# A nanobody against a halobacterial transcriptional regulator

The starting design was a nanobody (VHH) modelled against a transcriptional regulator from Halobacteria, or possibly one domain of it. All structures and binding effects described here were computed, and none was measured.

Target sequence: MDDELGDIRYIINSKYREYVILDLSEGISYPTKIKDNHDARLPNISRALTELQERDVVEVVADEHPGKLYALTDYGETLVERMYEEELF

Starting nanobody: QVQLQESGGGLVQPGGSLRLSCAASGTTDDLKYLGWYRQAPGKERELVASITKRGGASYAESVEGRFTISRDNVKNTLYLQMNSLKPEDTAMYYCRDFETDSWGQGTQVTVSS

Here is the predicted structure of the unmutated complex.
Amino acid sequence: MDDELGDIRYIINSKYREYVILDLSEGISYPTKIKDNHDARLPNISRALTELQERDVVEVVADEHPGKLYALTDYGETLVERMYEEELF
Amino acid sequence: QVQLQESGGGLVQPGGSLRLSCAASGTTDDLKYLGWYRQAPGKERELVASITKRGGASYAESVEGRFTISRDNVKNTLYLQMNSLKPEDTAMYYCRDFETDSWGQGTQVTVSS
Repeated sequence: MDDELGDIRYIINSKYREYVILDLSEGISYPTKIKDNHDARLPNISRALTELQERDVVEVVADEHPGKLYALTDYGETLVERMYEEELF
Repeated sequence: QVQLQESGGGLVQPGGSLRLSCAASGTTDDLKYLGWYRQAPGKERELVASITKRGGASYAESVEGRFTISRDNVKNTLYLQMNSLKPEDTAMYYCRDFETDSWGQGTQVTVSS
């Protein structure tokens, strides 16, 4: 429970982690799609994906051309649900 | 081990519609991520649409607005509704379970006047 709030705070403290979460809440995505959707730079999106993966919020579901496909984990889905319910976006 | 079987392909005129099905059998109680791919002759297989266990769907730009992916978790069946079909959609269509990297044998879709 307390770890969820800490991870939610971690997400909202970076616009790039927020961009990643917003895109992945809609389904499986990949770094170039996320950067294009938010007019961001690829290194910042890639770093945010790595950071969220380290916290078990996102995971790689395939590694294929043109790159890695990502999705929210079950834990990531739980965080997003709580963020919407508590209006923390 | 999961076994995947596609059906619903066929020949259709441009502007037409088809609905593909993919029945999953075997160890099906953890199908988290499923997708539809297609491969036209001489081209690489490409992801067309994907869907999460909770129904979050994403699409290739070339099919967005025309195709709809869905799943029935009770029947363990994946669907692809294809509307406004174009000759460029002609391909062998495959379903995939991402977690086990399992593929079906494919169903042919041909869009020709």

Residues are numbered sequentially along each chain, without an antibody numbering scheme. All mutations were in the nanobody.

The design lay across an acidic surface with hydrophobic side chains at its middle. In CDR1, Y33 rested on target I28, E59, V61 and A71, hydrogen bonding to E59 and the L72 backbone. In CDR2, S50 touched target I28, A57 and S58 hydrogen bonded to the backbone of the target's E26 and I28, and R54 lay against target E77 while pairing with E81. Framework Y37 and CDR3 R96 shared target E64, and F98 of CDR3 covered target I28 and A62.

Each candidate was compared with the baseline, the best design up to that point.

## S50L and F98S

Combining S50L in CDR2 with F98S in CDR3 produced a large predicted loss. Both original residues had touched target I28, and F98 also A62, but the candidate could not be placed reliably on the target. Losing the aromatic ring may have mattered, although the two effects could not be separated.

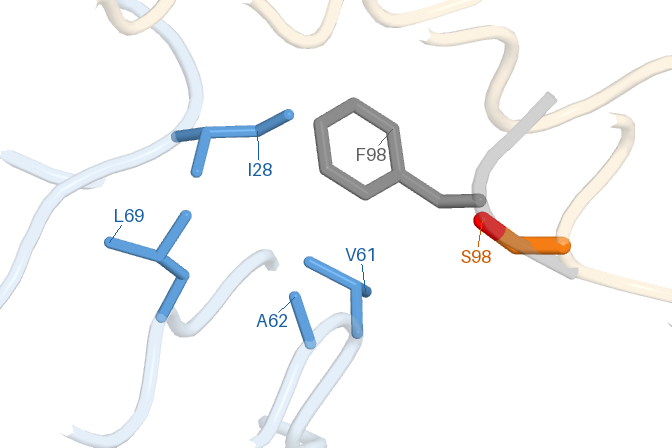
F98S near target I28, V61, A62 and L69, with the old side chain gray, the new one orange and target residues blue. In every panel, a dashed line is a polar contact in that particular model; the description keeps to bonds found in a majority of the models.

## R96N

With R96N in CDR3, the modelled interaction got weaker. Arginine had formed a salt bridge with target E64, whereas asparagine made no lasting contact. A short, neutral side chain probably could neither reach nor complement the carboxylate.

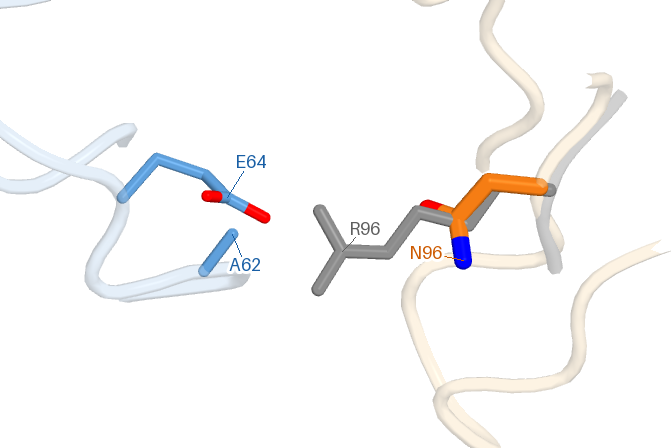
R96N beside target A62 and E64.

## Y33D and T52D

The candidate carrying Y33D in CDR1 and T52D in CDR2 underperformed in silico. D33 kept only the contact with target I28, giving up tyrosine's hydrogen bonds and broader packing. D52 met I28, where threonine had grazed target G27 and E77. Nanobody L47 gained contact with target L69, but R54 lost its bridge to E81. Added negative charge plausibly suited this acidic surface poorly.

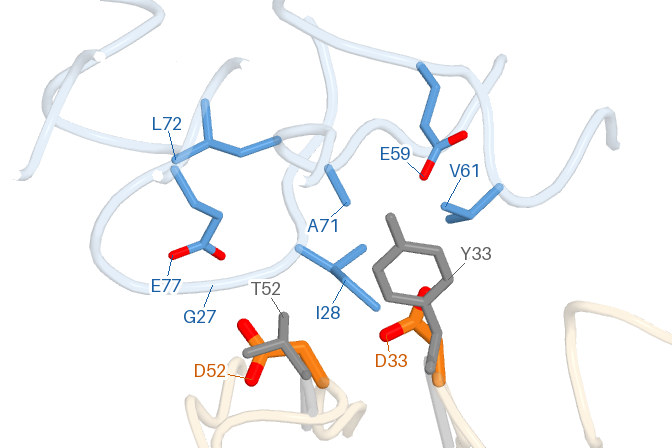
Y33D and T52D with target G27, I28, E59, V61, A71, L72 and E77.

## S50G and T52K

Together, the CDR2 mutations S50G and T52K were predicted to bind worse. K52 paired with target E77, lay against G27 and hydrogen bonded to the L24 backbone. However, G50 gave up serine's contact with target I28, and R54 lost hold of target E77 and E81. The lysine may have displaced a neighbor, trading old interactions for new ones.

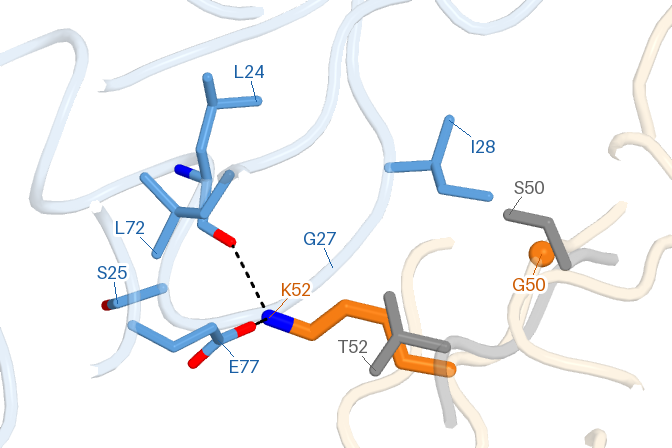
T52K and S50G among target L24, S25, G27, I28, L72 and E77.

## R96K

R96K was predicted to be damaging. Lysine preserved the salt bridge with target E64, but nanobody Y37 lost its hydrogen bond to that glutamate. Charge alone seemed insufficient: arginine's longer reach and flat guanidinium group may have held E64 where both partners could engage it.

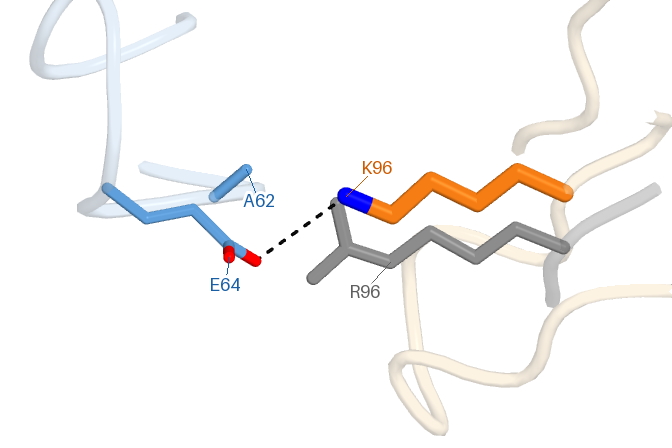
R96K next to target A62 and E64.

## Y33R

Y33R was predicted to be tolerated, with no clear gain, so it was not kept. Arginine retained the packing on target I28, V61 and A71 and the hydrogen bond to the L72 backbone, while forming a salt bridge with E59. Its long aliphatic stem and polar tip apparently covered both of tyrosine's roles.

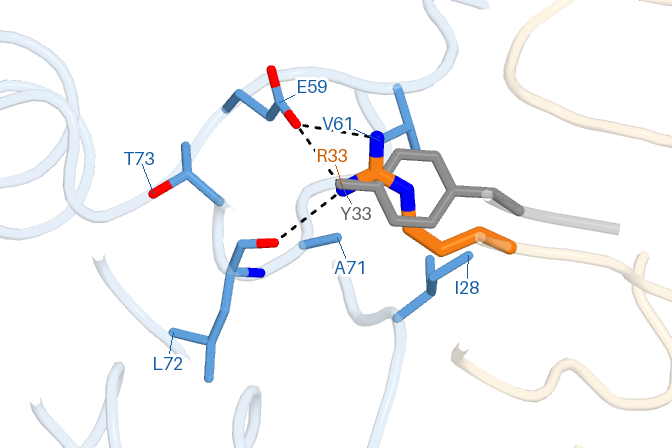
Y33R with target I28, E59, V61, A71, L72 and T73.

## R54N and R96Y

A large predicted loss followed R54N in CDR2 with R96Y in CDR3. The arginines had bridged to target E81 and E64, respectively, and without them no dependable pose emerged. This agreed with the earlier sensitivity of position 96, but left the share of R54N unknown.

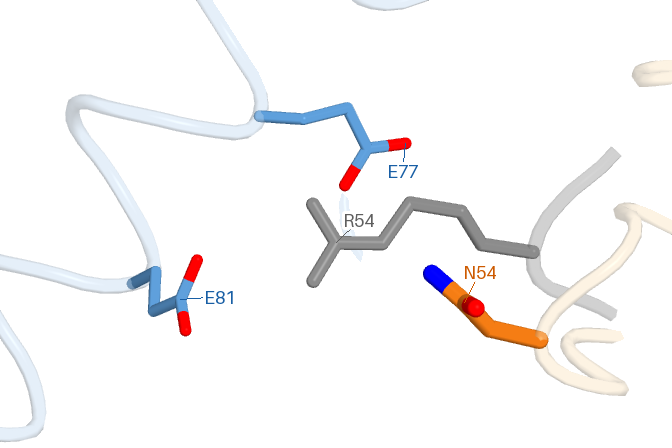
R54N near target E77 and E81.

## S50I and S58F

The CDR2 pair S50I and S58F was predicted to bind better and became the baseline. I50 reached target V61 as well as I28. F58 exchanged serine's hydrogen bond to the I28 backbone for packing against target I28, Y30, P66 and L69.

The pose shifted: T52 settled onto target I28, Y33 and F98 left it, and A57 lost its backbone hydrogen bond to target E26. Burying more hydrophobic surface probably outweighed these losses, though neither mutation was tested alone.

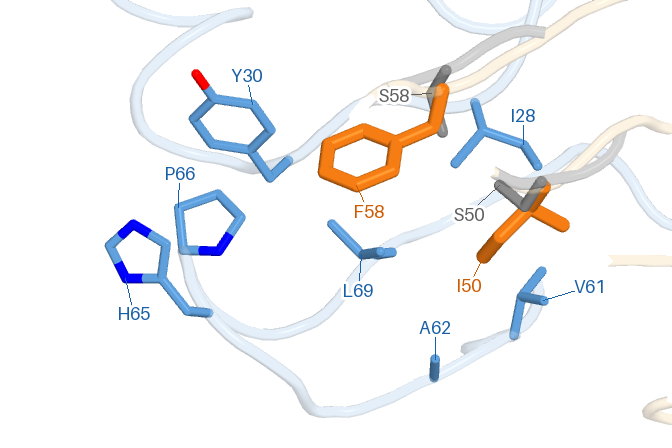
S58F and S50I, with the old binder laid onto the new pose, among target I28, Y30, V61, A62, H65, P66 and L69.

## R54K and F58A

Introducing R54K and F58A into CDR2 weakened the modelled interaction. In the new baseline R54 bridged to target E77 and E81, whereas K54 kept only E77. A58 still touched target I28 but no longer reached Y30, P66 or L69, presumably leaving that hydrophobic patch uncovered.

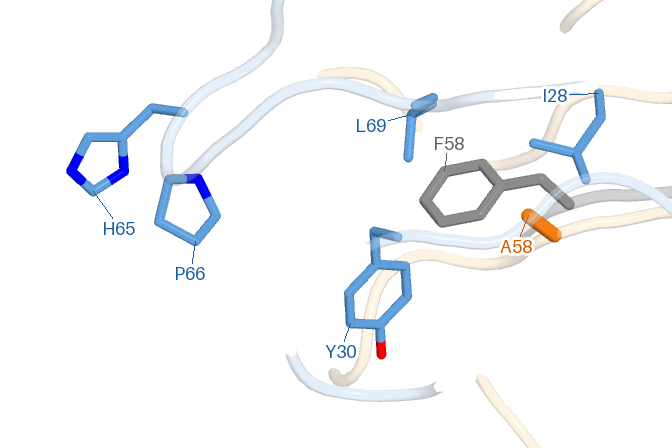
F58A facing target I28, Y30, H65, P66 and L69.

## R54T and F98W

R54T with F98W underperformed by a wide margin in silico. T54 only brushed target E77 and formed no salt bridge. W98 kept phenylalanine's packing on target V61 and A62 and added a hydrogen bond to the V61 backbone. The lost charge or the bulkier ring could have been responsible, and the extra bond did not compensate.

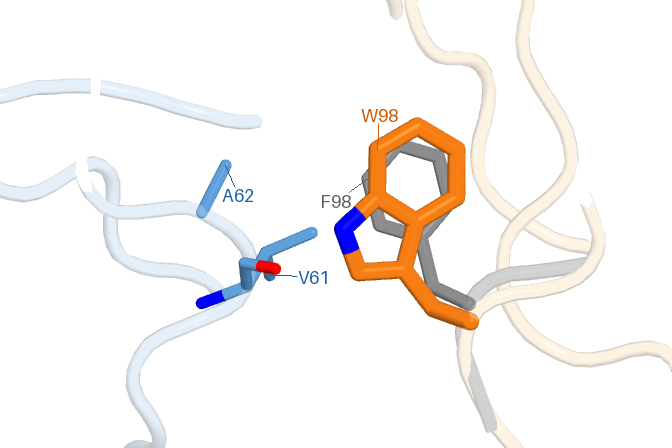
F98W against target V61 and A62.

## R54K

On its own, R54K left predicted binding essentially unchanged and was not adopted. Lysine lay against target E77 and paired with E81, though it lacked arginine's bridge to E77. This tolerance pointed to F58A as the likely cause of the loss when the two were combined.

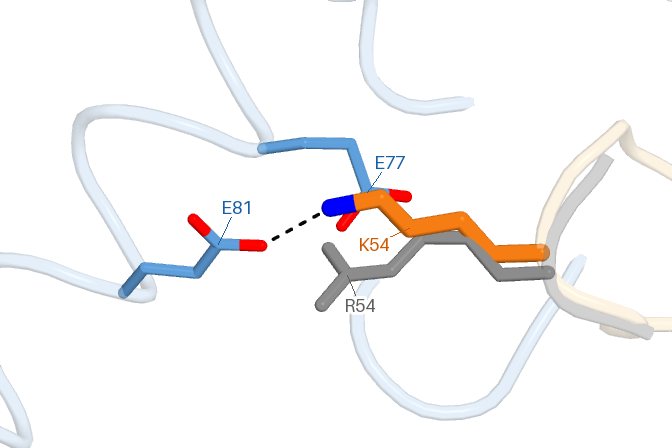
R54K beside target E77 and E81.

## D30P and R54V

D30P in CDR1 with R54V was also predicted to be neutral, and the baseline stood. Neither residue at nanobody position 30 made steady contact, and V54 merely grazed target E77. Unless proline offset a loss, the salt bridges of R54 contributed little, perhaps because water competes well for exposed charges. That cast suspicion on F98W in the earlier pairing with R54T.

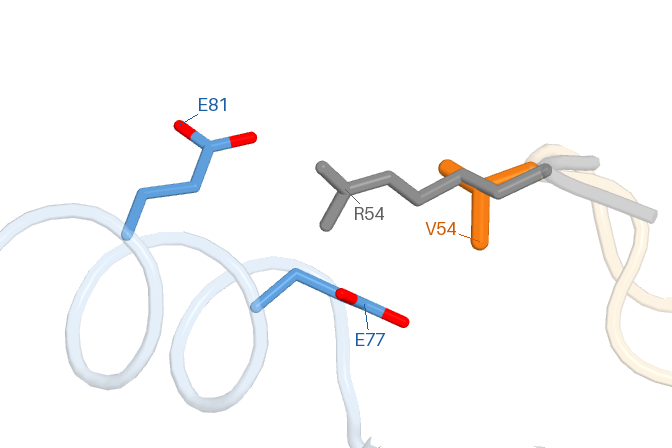
R54V near target E77 and E81.

## Y33L

Y33L was predicted to be severely damaging. Tyrosine had hydrogen bonded to target E59 and packed on E59, V61 and A71, but the leucine candidate had no trustworthy pose. Since arginine had been tolerated in the starting design, the position seemed to need length and a hydrogen bond donor, both of which leucine lacked.

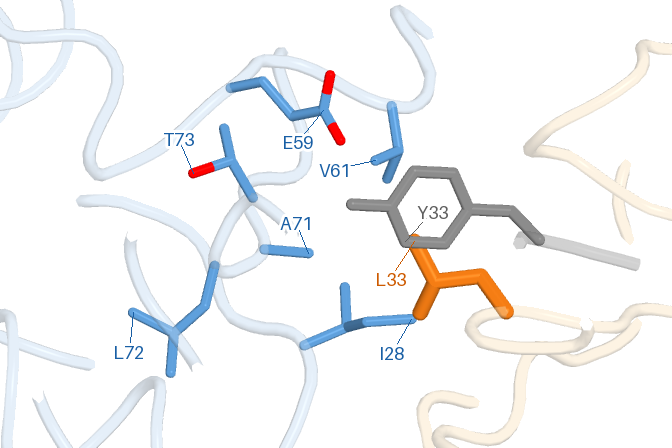
Y33L with target I28, E59, V61, A71, L72 and T73.

## G56K and A57L

G56K and A57L in CDR2 gave a predicted gain, and both were carried forward. The original residues had only skimmed the target around E26, G27 and I28. K56 now lay on target G27, hydrogen bonded to the S25 backbone and took over the E77 salt bridge from R54. L57 made a backbone-to-backbone hydrogen bond with target I28.

The pair probably fastened a loose stretch of CDR2 to the target loop, although individual credit could not be assigned.

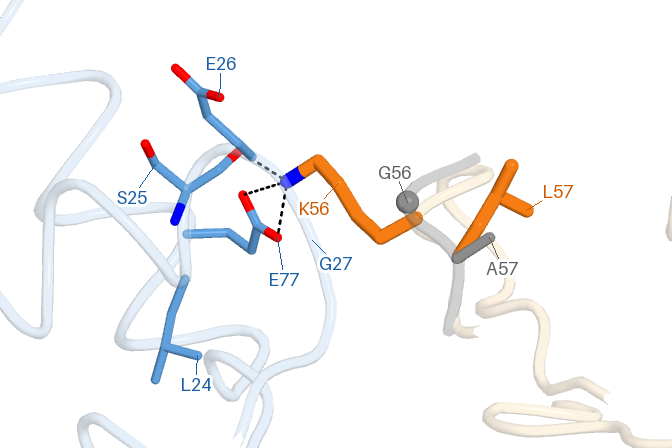
G56K and A57L alongside target L24, S25, E26, G27 and E77.

## F58L and F98Y

With F58L and F98Y, the modelled interaction got much weaker. L58 kept target I28 and Y30 and reached target K33, but lost P66 and L69. Y98 touched target V61 and A62 as phenylalanine had. Elsewhere, I50 lost target V61 while K56 gained packing on target S25. Poorer hydrophobic coverage would echo F58A, but the tyrosine hydroxyl might also have been costly.

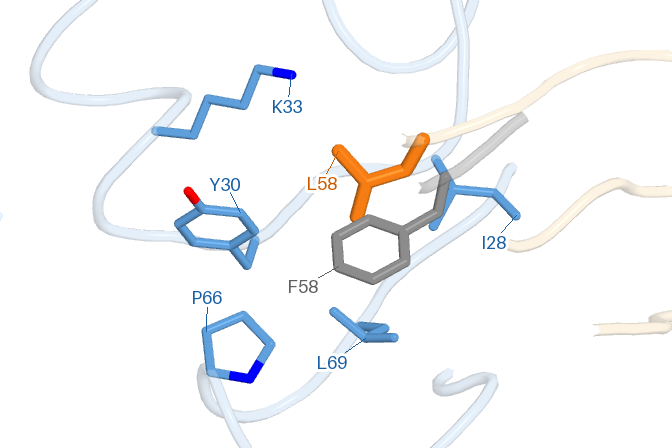
F58L among target I28, Y30, K33, P66 and L69.

## T52S

T52S in CDR2 outperformed the baseline in silico and was kept. Threonine had packed on target I28, whereas serine made no persistent contact, and nanobody Y33 regained its packing on I28. Removing a methyl group may have eased crowding, though the contacts alone did not establish the cause.

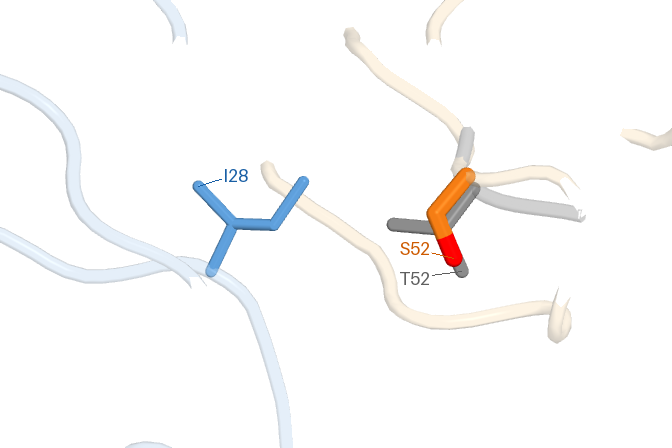
T52S near target I28.

## The resulting design

The T52S candidate was the best overall, with a confidently modelled interface and a large predicted gain over the start. It carried S50I, T52S, G56K, A57L and S58F, all in CDR2. In its model, nanobody K32 also paired with target E59, and R54 with target D74 and E81.

Final nanobody: QVQLQESGGGLVQPGGSLRLSCAASGTTDDLKYLGWYRQAPGKERELVAIISKRGKLFYAESVEGRFTISRDNVKNTLYLQMNSLKPEDTAMYYCRDFETDSWGQGTQVTVSS

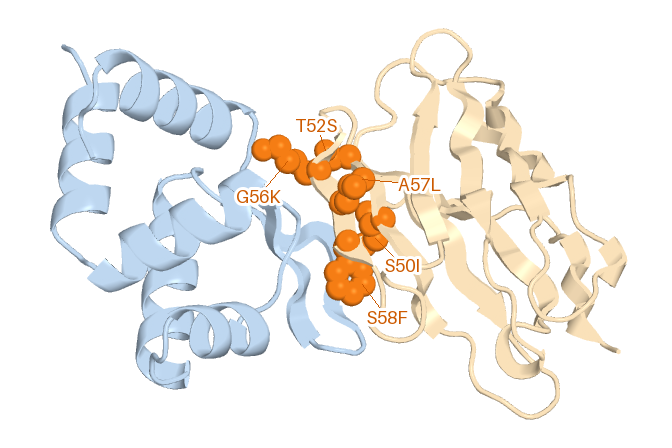
The whole final complex, with the target pale blue, the nanobody pale orange and side chains that differ from the start as orange spheres.

## What this target wants from a binder

The predictions favored hydrophobic coverage of the target's central patch: isoleucine at nanobody position 50 over target I28 and V61, phenylalanine at 58 over I28, Y30, P66 and L69, and phenylalanine at 98 over V61 and A62. Every candidate that replaced either phenylalanine fared worse, though each carried another mutation.

At the acidic rim, they favored a long side chain with a donor tip at position 33, tyrosine or arginine, facing target E59. Target E64 was best served by arginine at 96, alongside Y37. K56 and L57 together suited the target stretch from S25 to I28 and nearby E77, and a small serine was preferred at 52. Position 54 appeared permissive despite its salt bridges.

The changes to avoid, by these predictions, were leucine at 33, any tested replacement of R96, smaller side chains at 58 and, less certainly, aspartates at 33 and 52 or altered rings at 98.